The binder covers a mostly helical surface of a winged helix-turn-helix transcriptional regulator from Streptomyces. This surface runs along the target's first helix and across neighbouring helices and loops, mixing exposed hydrophobic side chains with polar and charged ones.

The target sequence is: MTDLTQVFMDLVRYETRLYNALGERLRAEHGLTMGQFEFLRIIDSRDACRVNDLAEEAAITVGATSKAVDRLEAAGWVVRRPNPSNRRSSLLELTPDGGTLLAAATPTFEDGLRSWLAEPLTSGSLERLASTVALLRRTLEDASAGMPAG

The starting design, a 79-residue minibinder, is: SEREEKEEEYRERLESIRFNADDPPYVLRQFTFMAKRYGKGNPEAIRELYDEVMEILEEAGAEEDDMEEITKLYLKFIQ

The predicted pose of the binder on its target:
Amino acid sequence: MTDLTQVFMDLVRYETRLYNALGERLRAEHGLTMGQFEFLRIIDSRDACRVNDLAEEAAITVGATSKAVDRLEAAGWVVRRPNPSNRRSSLLELTPDGGTLLAAATPTFEDGLRSWLAEPLTSGSLERLASTVALLRRTLEDASAGMPAG
Amino acid sequence: SEREEKEEEYRERLESIRFNADDPPYVLRQFTFMAKRYGKGNPEAIRELYDEVMEILEEAGAEEDDMEEITKLYLKFIQ
Repeated sequence: MTDLTQVFMDLVRYETRLYNALGERLRAEHGLTMGQFEFLRIIDSRDACRVNDLAEEAAITVGATSKAVDRLEAAGWVVRRPNPSNRRSSLLELTPDGGTLLAAATPTFEDGLRSWLAEPLTSGSLERLASTVALLRRTLEDASAGMPAG
Repeated sequence: SEREEKEEEYRERLESIRFNADDPPYVLRQFTFMAKRYGKGNPEAIRELYDEVMEILEEAGAEEDDMEEITKLYLKFIQ
């Protein structure tokens, strides 16, 4: 029988180490934290990105998100633009420098994933892992399991 | 043992916070996770976690505003 507690503990510890390994490279090669990289990715991926959208994706408060955006703005990577649909929120966009940085950092992130997620596995094992993790994530989402109670 | 593994996980995640002290969104998410997993509604356990995280952030030179966000989150957990 598979030891389910051990599977869970391995997932937790793997995620922690992977996050750190990717962050080490992003810091060393681009001066970016993982959080900054993720924010740039999310902003780039949306046609209309608000601070609230970013906060929801990041699972943190709007206030904390706004502070992180201020730092990205001060670095010259992000701008806030007026939202014609709602004057109480701004739209977020990458600057040309922010877009160039994201484009340069993405290969670093993907290479890290290749090194620590793909290379240890056969292609068949990687495909099975991908489908299995997606199924497990969808199962929790469909049941609304793990949502904060308050 | 399961207790030993959970203690090792706890320490490893605190070190991850130390490594990522310049990534406030990550620190906030990790504090939330750890408060739920290790605190389980026990105010004393959550306070010990809070004290350790604040010490880590102070040693790392985290900005006062970022440390205040952790304090706000802690206060919500112990209400």

All structures and effects here come from computer prediction, and none has been measured in a laboratory. Each variant is made from, and compared with, the best design so far, called the parent sequence. Substitutions are always in the binder, and target residues are identified as such.

What follows from E to L at position 12 and L to K at position 28? E12, in helix 1, forms salt bridges with target R13 and R17, while L28, in helix 2, rests against target I60.

The result is a large predicted loss, with no reliable placement of the binder. Removing an acid beside two arginines and putting a charge beside an isoleucine could each be responsible.

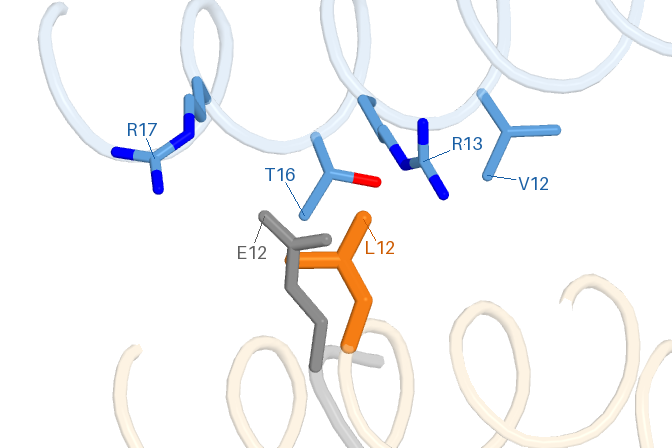
E to L at position 12, with the old side chain gray, the new one orange, and target V12, R13, T16 and R17 blue. In every panel, a dashed line is a polar contact in that particular model; the discussion ignores those that don't recur across predictions.

How does K to E at position 36 fare? K36, in helix 2, only grazes target P148.

The prediction is essentially unchanged, so the parent sequence stays. E36 has no lasting partner, and binder E8 stops packing against target R13. This position probably lies too near the edge for its charge to matter much.

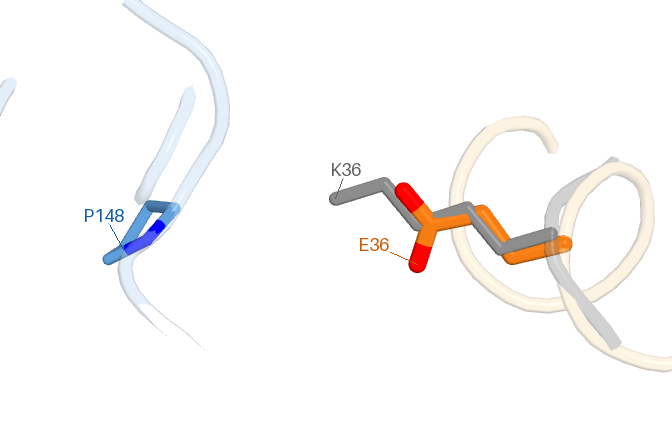
K to E at position 36, near target P148.

What does P to E at position 25 do? P25, early in helix 2, sits against target F39 and I60.

It brings a predicted loss, and the binder's position becomes uncertain. A compact, nonpolar proline plausibly suits these hydrophobic partners better than a carboxylate does.

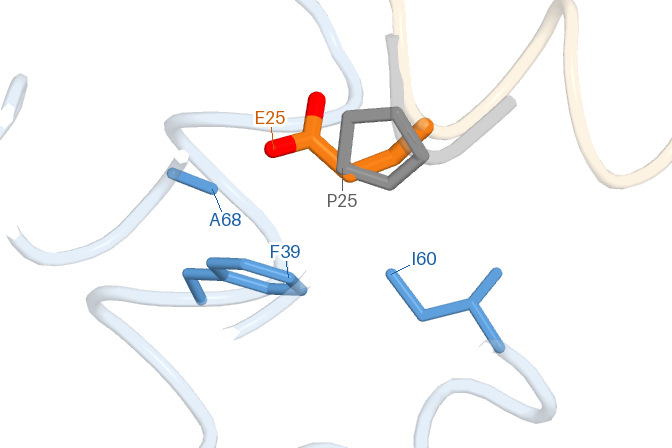
P to E at position 25, with target F39, I60 and A68.

What happens with E to K at position 8, R to V at position 13, F to Q at position 19 and R to E at position 29? In helix 1, E8 pairs with target R13, binder R13 pairs with target E15, and F19 lies against target N20 and E24. In helix 2, R29 hydrogen-bonds to the backbone of target A58.

A large predicted loss follows, leaving no dependable model of the complex. Lysine may repel the target arginine, glutamine offers less packing surface than phenylalanine, and glutamate cannot replace arginine as a hydrogen-bond donor. Their separate costs are unknown.

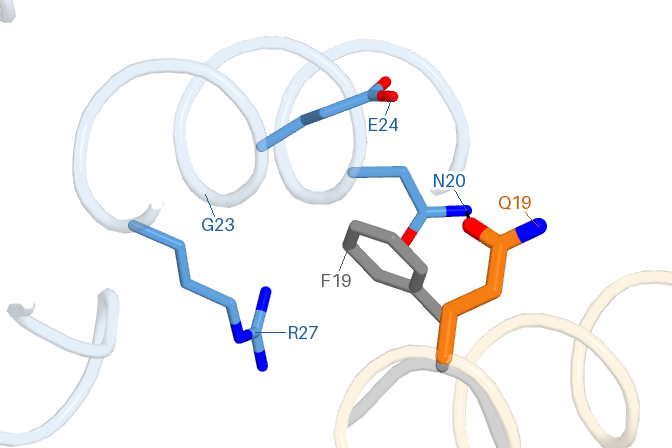
F to Q at position 19, with target N20, G23, E24 and R27.

What comes of R to Q at position 13, S to D at position 16, D to V at position 22 and D to S at position 66? Binder R13, the loop residue D22 and helix 4's D66 form salt bridges with target E15, R27 and R71, respectively. S16, in helix 1, hydrogen-bonds to target N20.

This variant suffers a large predicted loss and has no convincing bound arrangement. Giving up charge pairs across so much of the interface is a likely cause, though no one substitution can be blamed.

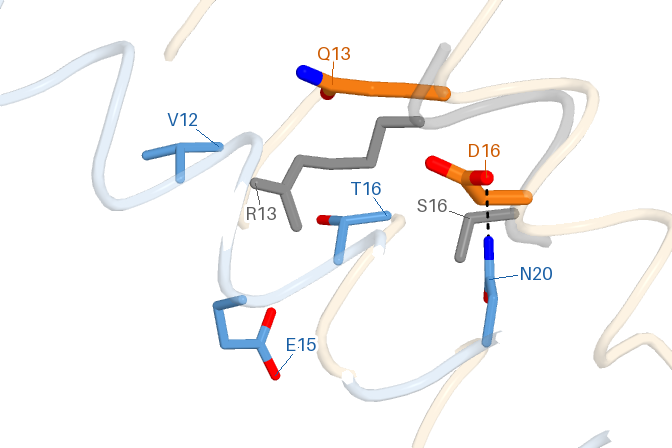
S to D at position 16 and R to Q at position 13, with target V12, E15, T16 and N20.

How does the design respond to F to L at position 19, D to Y at position 22, L to I at position 28 and R to Y at position 37? F19 contacts target N20 and E24, and D22 pairs with target R27. In helix 2, L28 meets target I60 and R37 meets target F8.

The predicted loss is large, and the binder cannot be placed with confidence. The missing charge at position 22 may matter, as may the altered shapes of the packing side chains.

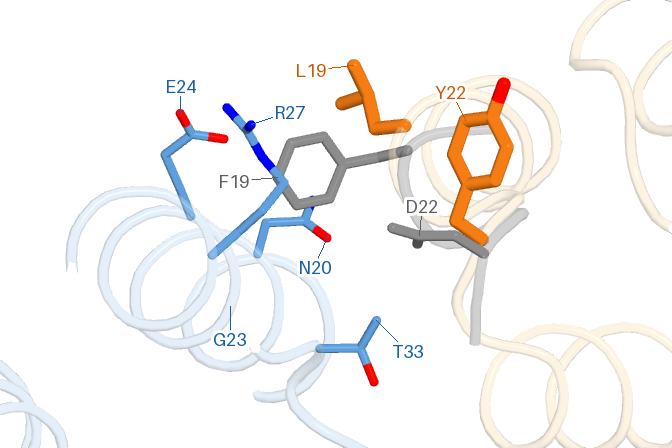
F to L at position 19 and D to Y at position 22, with target N20, E24, R27 and T33.

What is the effect of E to N at position 9, N to H at position 20, and E to R at positions 63 and 69? In helix 1, E9 touches target V12, while binder N20 lies against target Y19 and hydrogen-bonds to target N20 and R27. E63, in a loop, pairs with target R71, and E69, in helix 4, with target K67.

Together they cause a large predicted loss, without a trustworthy structure to inspect. The new arginines would face positive target residues, and histidine may not fit the asparagine's hydrogen-bond geometry.

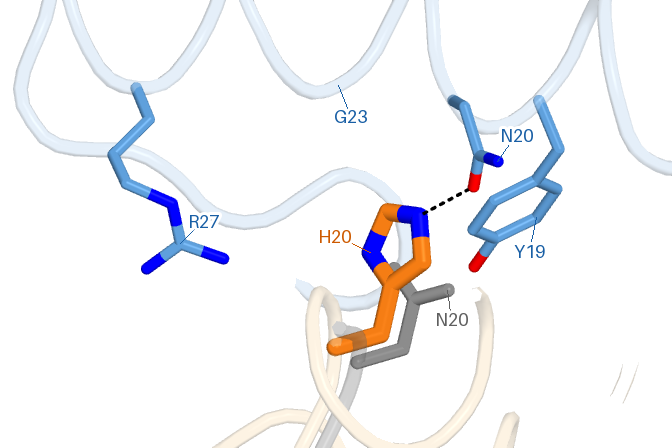
N to H at position 20, with target Y19, N20, G23 and R27.

What if R to Q at position 13 accompanies P to E at position 25? Binder R13 pairs with target E15, and P25 contacts target F39 and I60.

There is no clear predicted gain or loss, and the starting design remains the parent sequence. Q13 hydrogen-bonds to target T16, E25 lies against target F39, I60 and A68, and binder E8 loses its packing against target R13. Since E25 alone is unfavorable, Q13 may offset its cost in this setting.

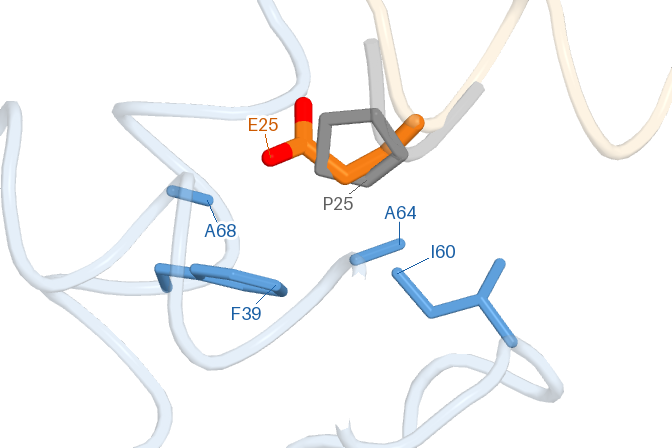
P to E at position 25, with target F39, I60, A64 and A68.

What results from E to A at position 5, E to L at position 9, R to Q at position 13 and T to H at position 32? In helix 1, E5 brushes target Q6 and M9, E9 touches target V12, and binder R13 pairs with target E15. T32, in helix 2, has no consistent partner.

This is a large predicted gain, and the variant becomes the parent sequence. L9 packs against target V12 and R13. A5 only skims target M9, Q13 lightly meets target V12 and T16, and H32 makes no stable contact. Leucine plausibly suits the valine and the arginine's hydrocarbon stem better than glutamate does, but the credit belongs to the four substitutions together.

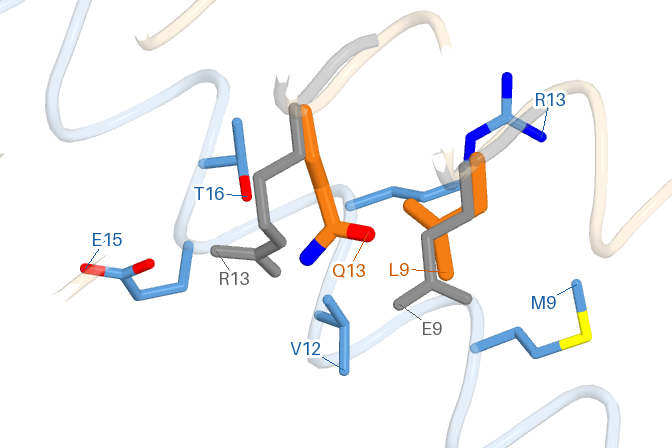
E to L at position 9 and R to Q at position 13, with target M9, V12, R13, E15 and T16.

How does P to E at position 25 behave in this parent sequence, where P25 rests on target F39 and I60?

It gives a predicted loss. E25 keeps those partners and adds target A68, but binder R29 loses a salt bridge with target E38. Binder E69 gains one with target K67, while binder K72 comes close to that same positive charge. Q13 is already present, so it evidently does not make glutamate harmless at this hydrophobic patch.

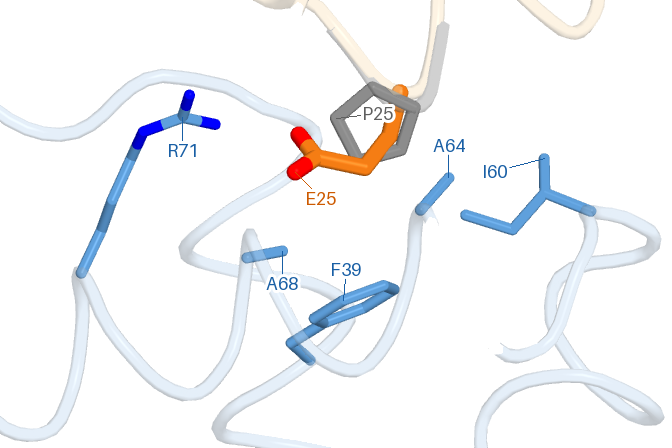
P to E at position 25, with target F39, I60, A64, A68 and R71.

What about Y to L at position 26? Y26, in helix 2, lies against target Y19.

The substitution produces a large predicted loss. L26 still touches target Y19, but binder N20 loses its packing on that ring and binder D23 its hydrogen bond to it. New links from binder D23, R29 and E69 to target T33, Y19 and K67, respectively, do not compensate. The larger aromatic side chain probably helps organize the contacts around the target tyrosine.

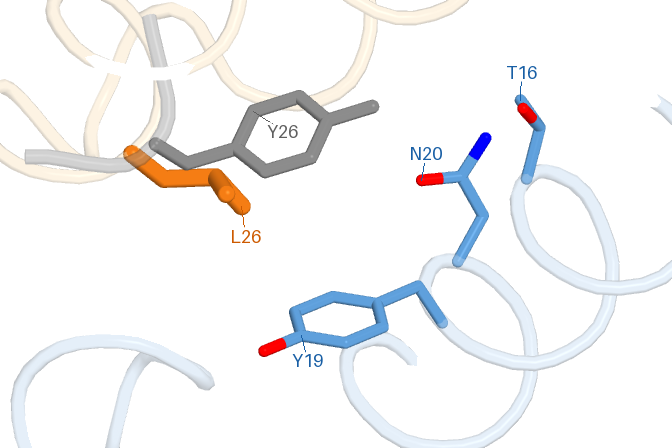
Y to L at position 26, with target T16, Y19 and N20.

What follows from R to L at position 37, where the arginine in helix 2 leans on target F8?

A predicted gain results, and L37 joins the parent sequence. Leucine also packs against target F8, while binder R29 loses its packing against target I60. The likely advantage is a wholly nonpolar partner for the phenyl ring.

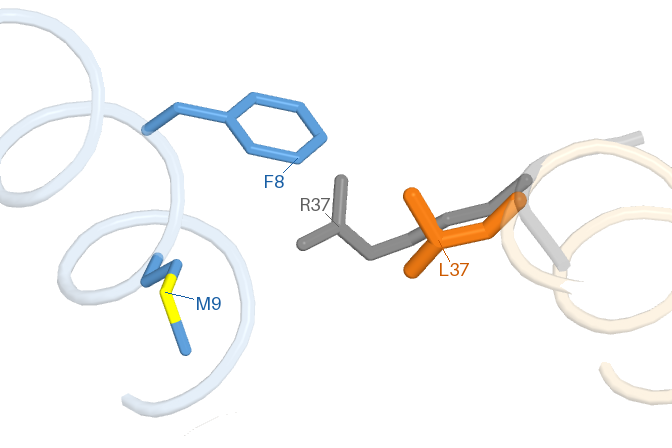
R to L at position 37, with target F8 and M9.

With L37 in place, what does P to E at position 25 do? P25 still contacts target F39 and I60.

The outcome is a predicted loss. E25 reaches target F39, I60 and A68, and the salt bridge from binder R29 to target E38 again disappears. The added acid may disturb that nearby pair as well as suiting its nonpolar neighbours poorly.

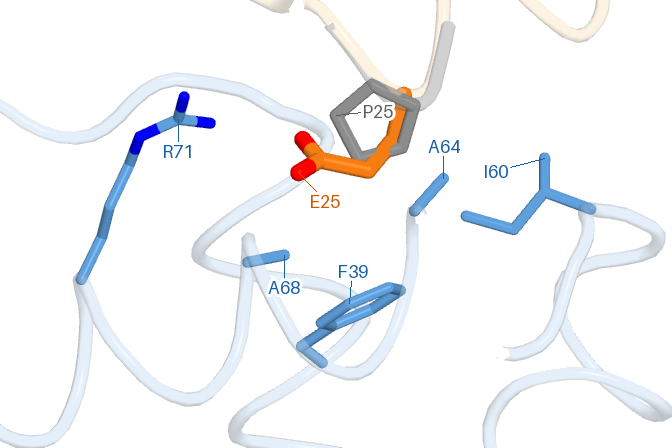
P to E at position 25, among target F39, I60, A64, A68 and R71.

How does E to P at position 63 fare? E63 forms a salt bridge from its loop to target R71.

The prediction stays about level, so the substitution is not kept. P63 hardly reaches target R71. Binder R29 replaces binder L28 against target I60, and binder K72 approaches target K67. The salt bridge seems dispensable, perhaps because binder D66 can pair with the same arginine.

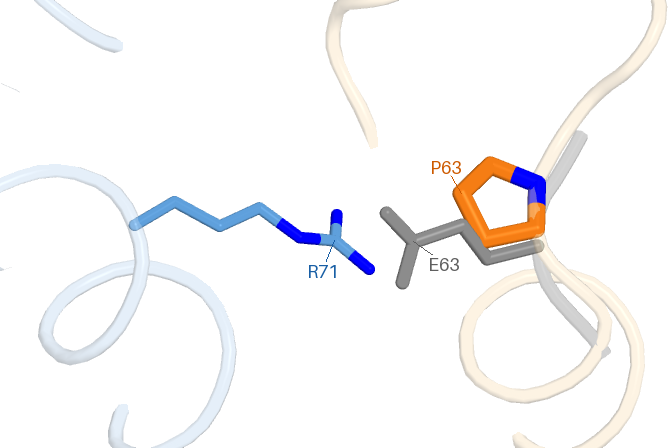
E to P at position 63, near target R71.

What happens with K to I at position 6, N to T at position 20, D to I at position 23 and Y to I at position 26? K6, in helix 1, rests on target M9. Binder N20 and Y26 touch target Y19, and the former hydrogen-bonds to target N20 and R27. The loop residue D23 contacts target T33 and hydrogen-bonds to target Y19 and the backbone of target G35.

The variant shows a large predicted loss and no well-defined placement. Dismantling the contacts around target Y19 is the likely reason, although the individual effects cannot be separated.

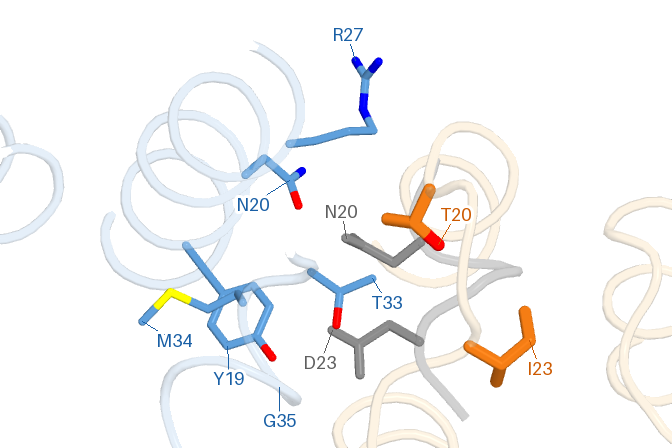
N to T at position 20 and D to I at position 23, with target Y19, N20, R27, T33 and G35.

What comes of combining K to L at position 6 with E to P at position 63? K6 lies against target M9, and E63 pairs with target R71.

The pair yields a predicted gain, and both enter the parent sequence. L6 and P63 make only glancing contact with those partners. Elsewhere, binder Q13 hydrogen-bonds to target T16, R29 meets target I60, and H32 meets target P148. Binder L9, E12 and L28 lose contacts with target R13, R17 and I60, respectively. Because P63 alone changes little, L6 or the combination probably supplies the benefit, but the contacts do not clearly explain it.

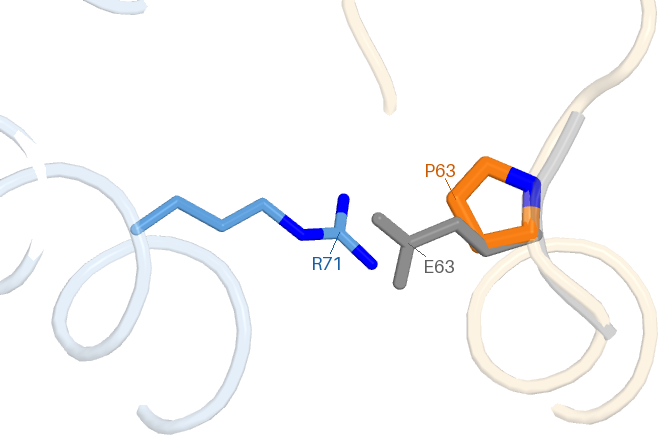
E to P at position 63, beside target R71.

Alongside L6 and P63, what is the effect of P to E at position 25? The proline's partners remain target F39 and I60.

A loss is predicted. E25 touches both, and binder A5 and L6 settle against target M9, but binder Q13 loses its hydrogen bond to target T16. Charge beside a hydrophobic patch remains the simplest interpretation.

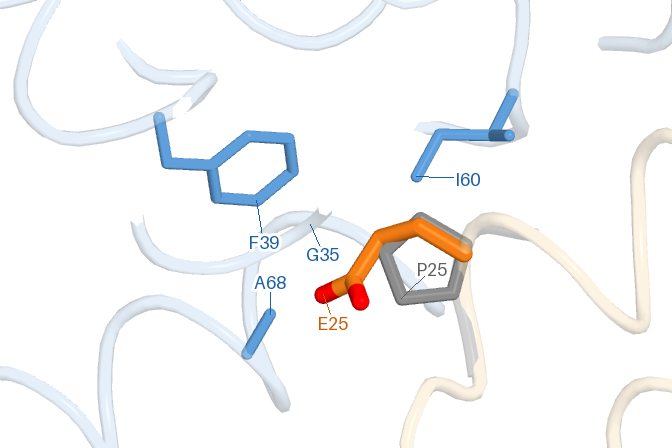
P to E at position 25, with target G35, F39, I60 and A68.

What do D to S at position 23 and E to R at position 68 bring? D23 touches target T33 and hydrogen-bonds to target Y19 and the backbone of target G35. E68, in helix 4, pairs with target K67.

They bring a large predicted loss. S23 only brushes target G35, and R68 finds no steady partner. Helix 1 gains contacts through L6, L9 and E12 while losing others through E2, L9 and Q13. Serine is probably too short to replace the aspartate's hydrogen bonds, and arginine cannot form a salt bridge with lysine, so either substitution could be responsible.

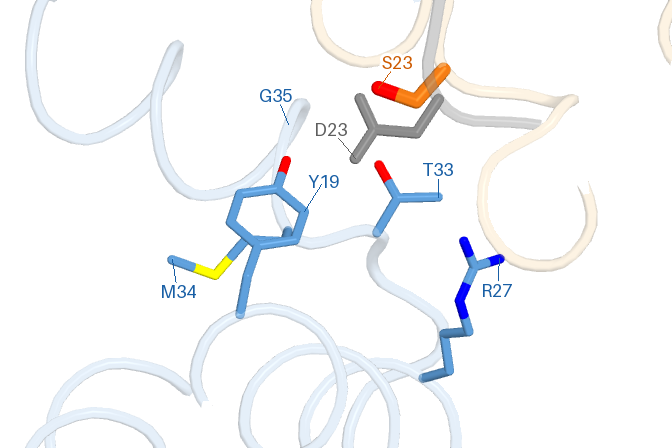
D to S at position 23, with target Y19, R27, T33, M34 and G35.

The best design overall carries A5, L6, L9, Q13, H32, L37 and P63. It shows a large predicted gain over the start and has a confidently modelled interface.

Its sequence is: SEREALEELYREQLESIRFNADDPPYVLRQFHFMAKLYGKGNPEAIRELYDEVMEILEEAGAPEDDMEEITKLYLKFIQ

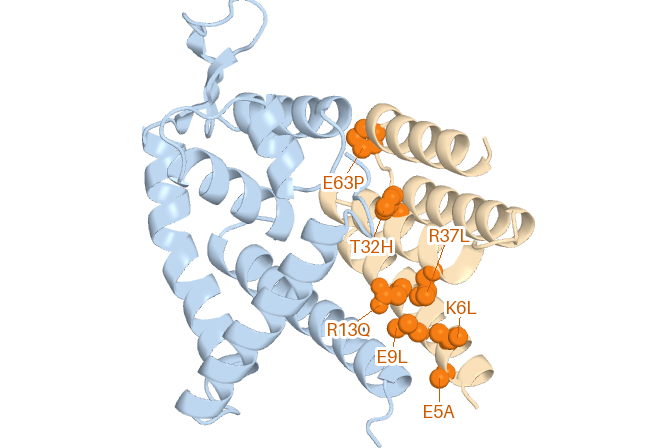
The final complex, with the target pale blue, the binder pale orange, and side chains that differ from the start as orange spheres.

The predictions favor a binder that surrounds target Y19 with an aromatic side chain at position 26 and short hydrogen-bonding groups at positions 20 and 23. The evidence is most direct for Y26, since binder N20 and D23 change only alongside other residues. Nearby, binder S16, F19 and D22 extend the interface over target N20, E24 and R27.

Nonpolar target surfaces are best matched by nonpolar side chains: proline at position 25 against target F39 and I60, and leucine at position 37 against target F8, which binder F33 also contacts. Leucines at positions 6 and 9, near target M9 and V12, belong to favorable combinations. The favored design also places acids opposite the target's positive residues, with E8 and E12 facing target R13, D22 facing target R27, D66 facing target R71, and E68 and E69 facing target K67.

The predictions argue against glutamate at position 25, an aliphatic replacement for Y26, and removing or reversing several polar pairings at once. They do tolerate giving up the salt bridges at binder positions 13 and 63, in designs that keep the network around target Y19 intact and the hydrophobic patches covered.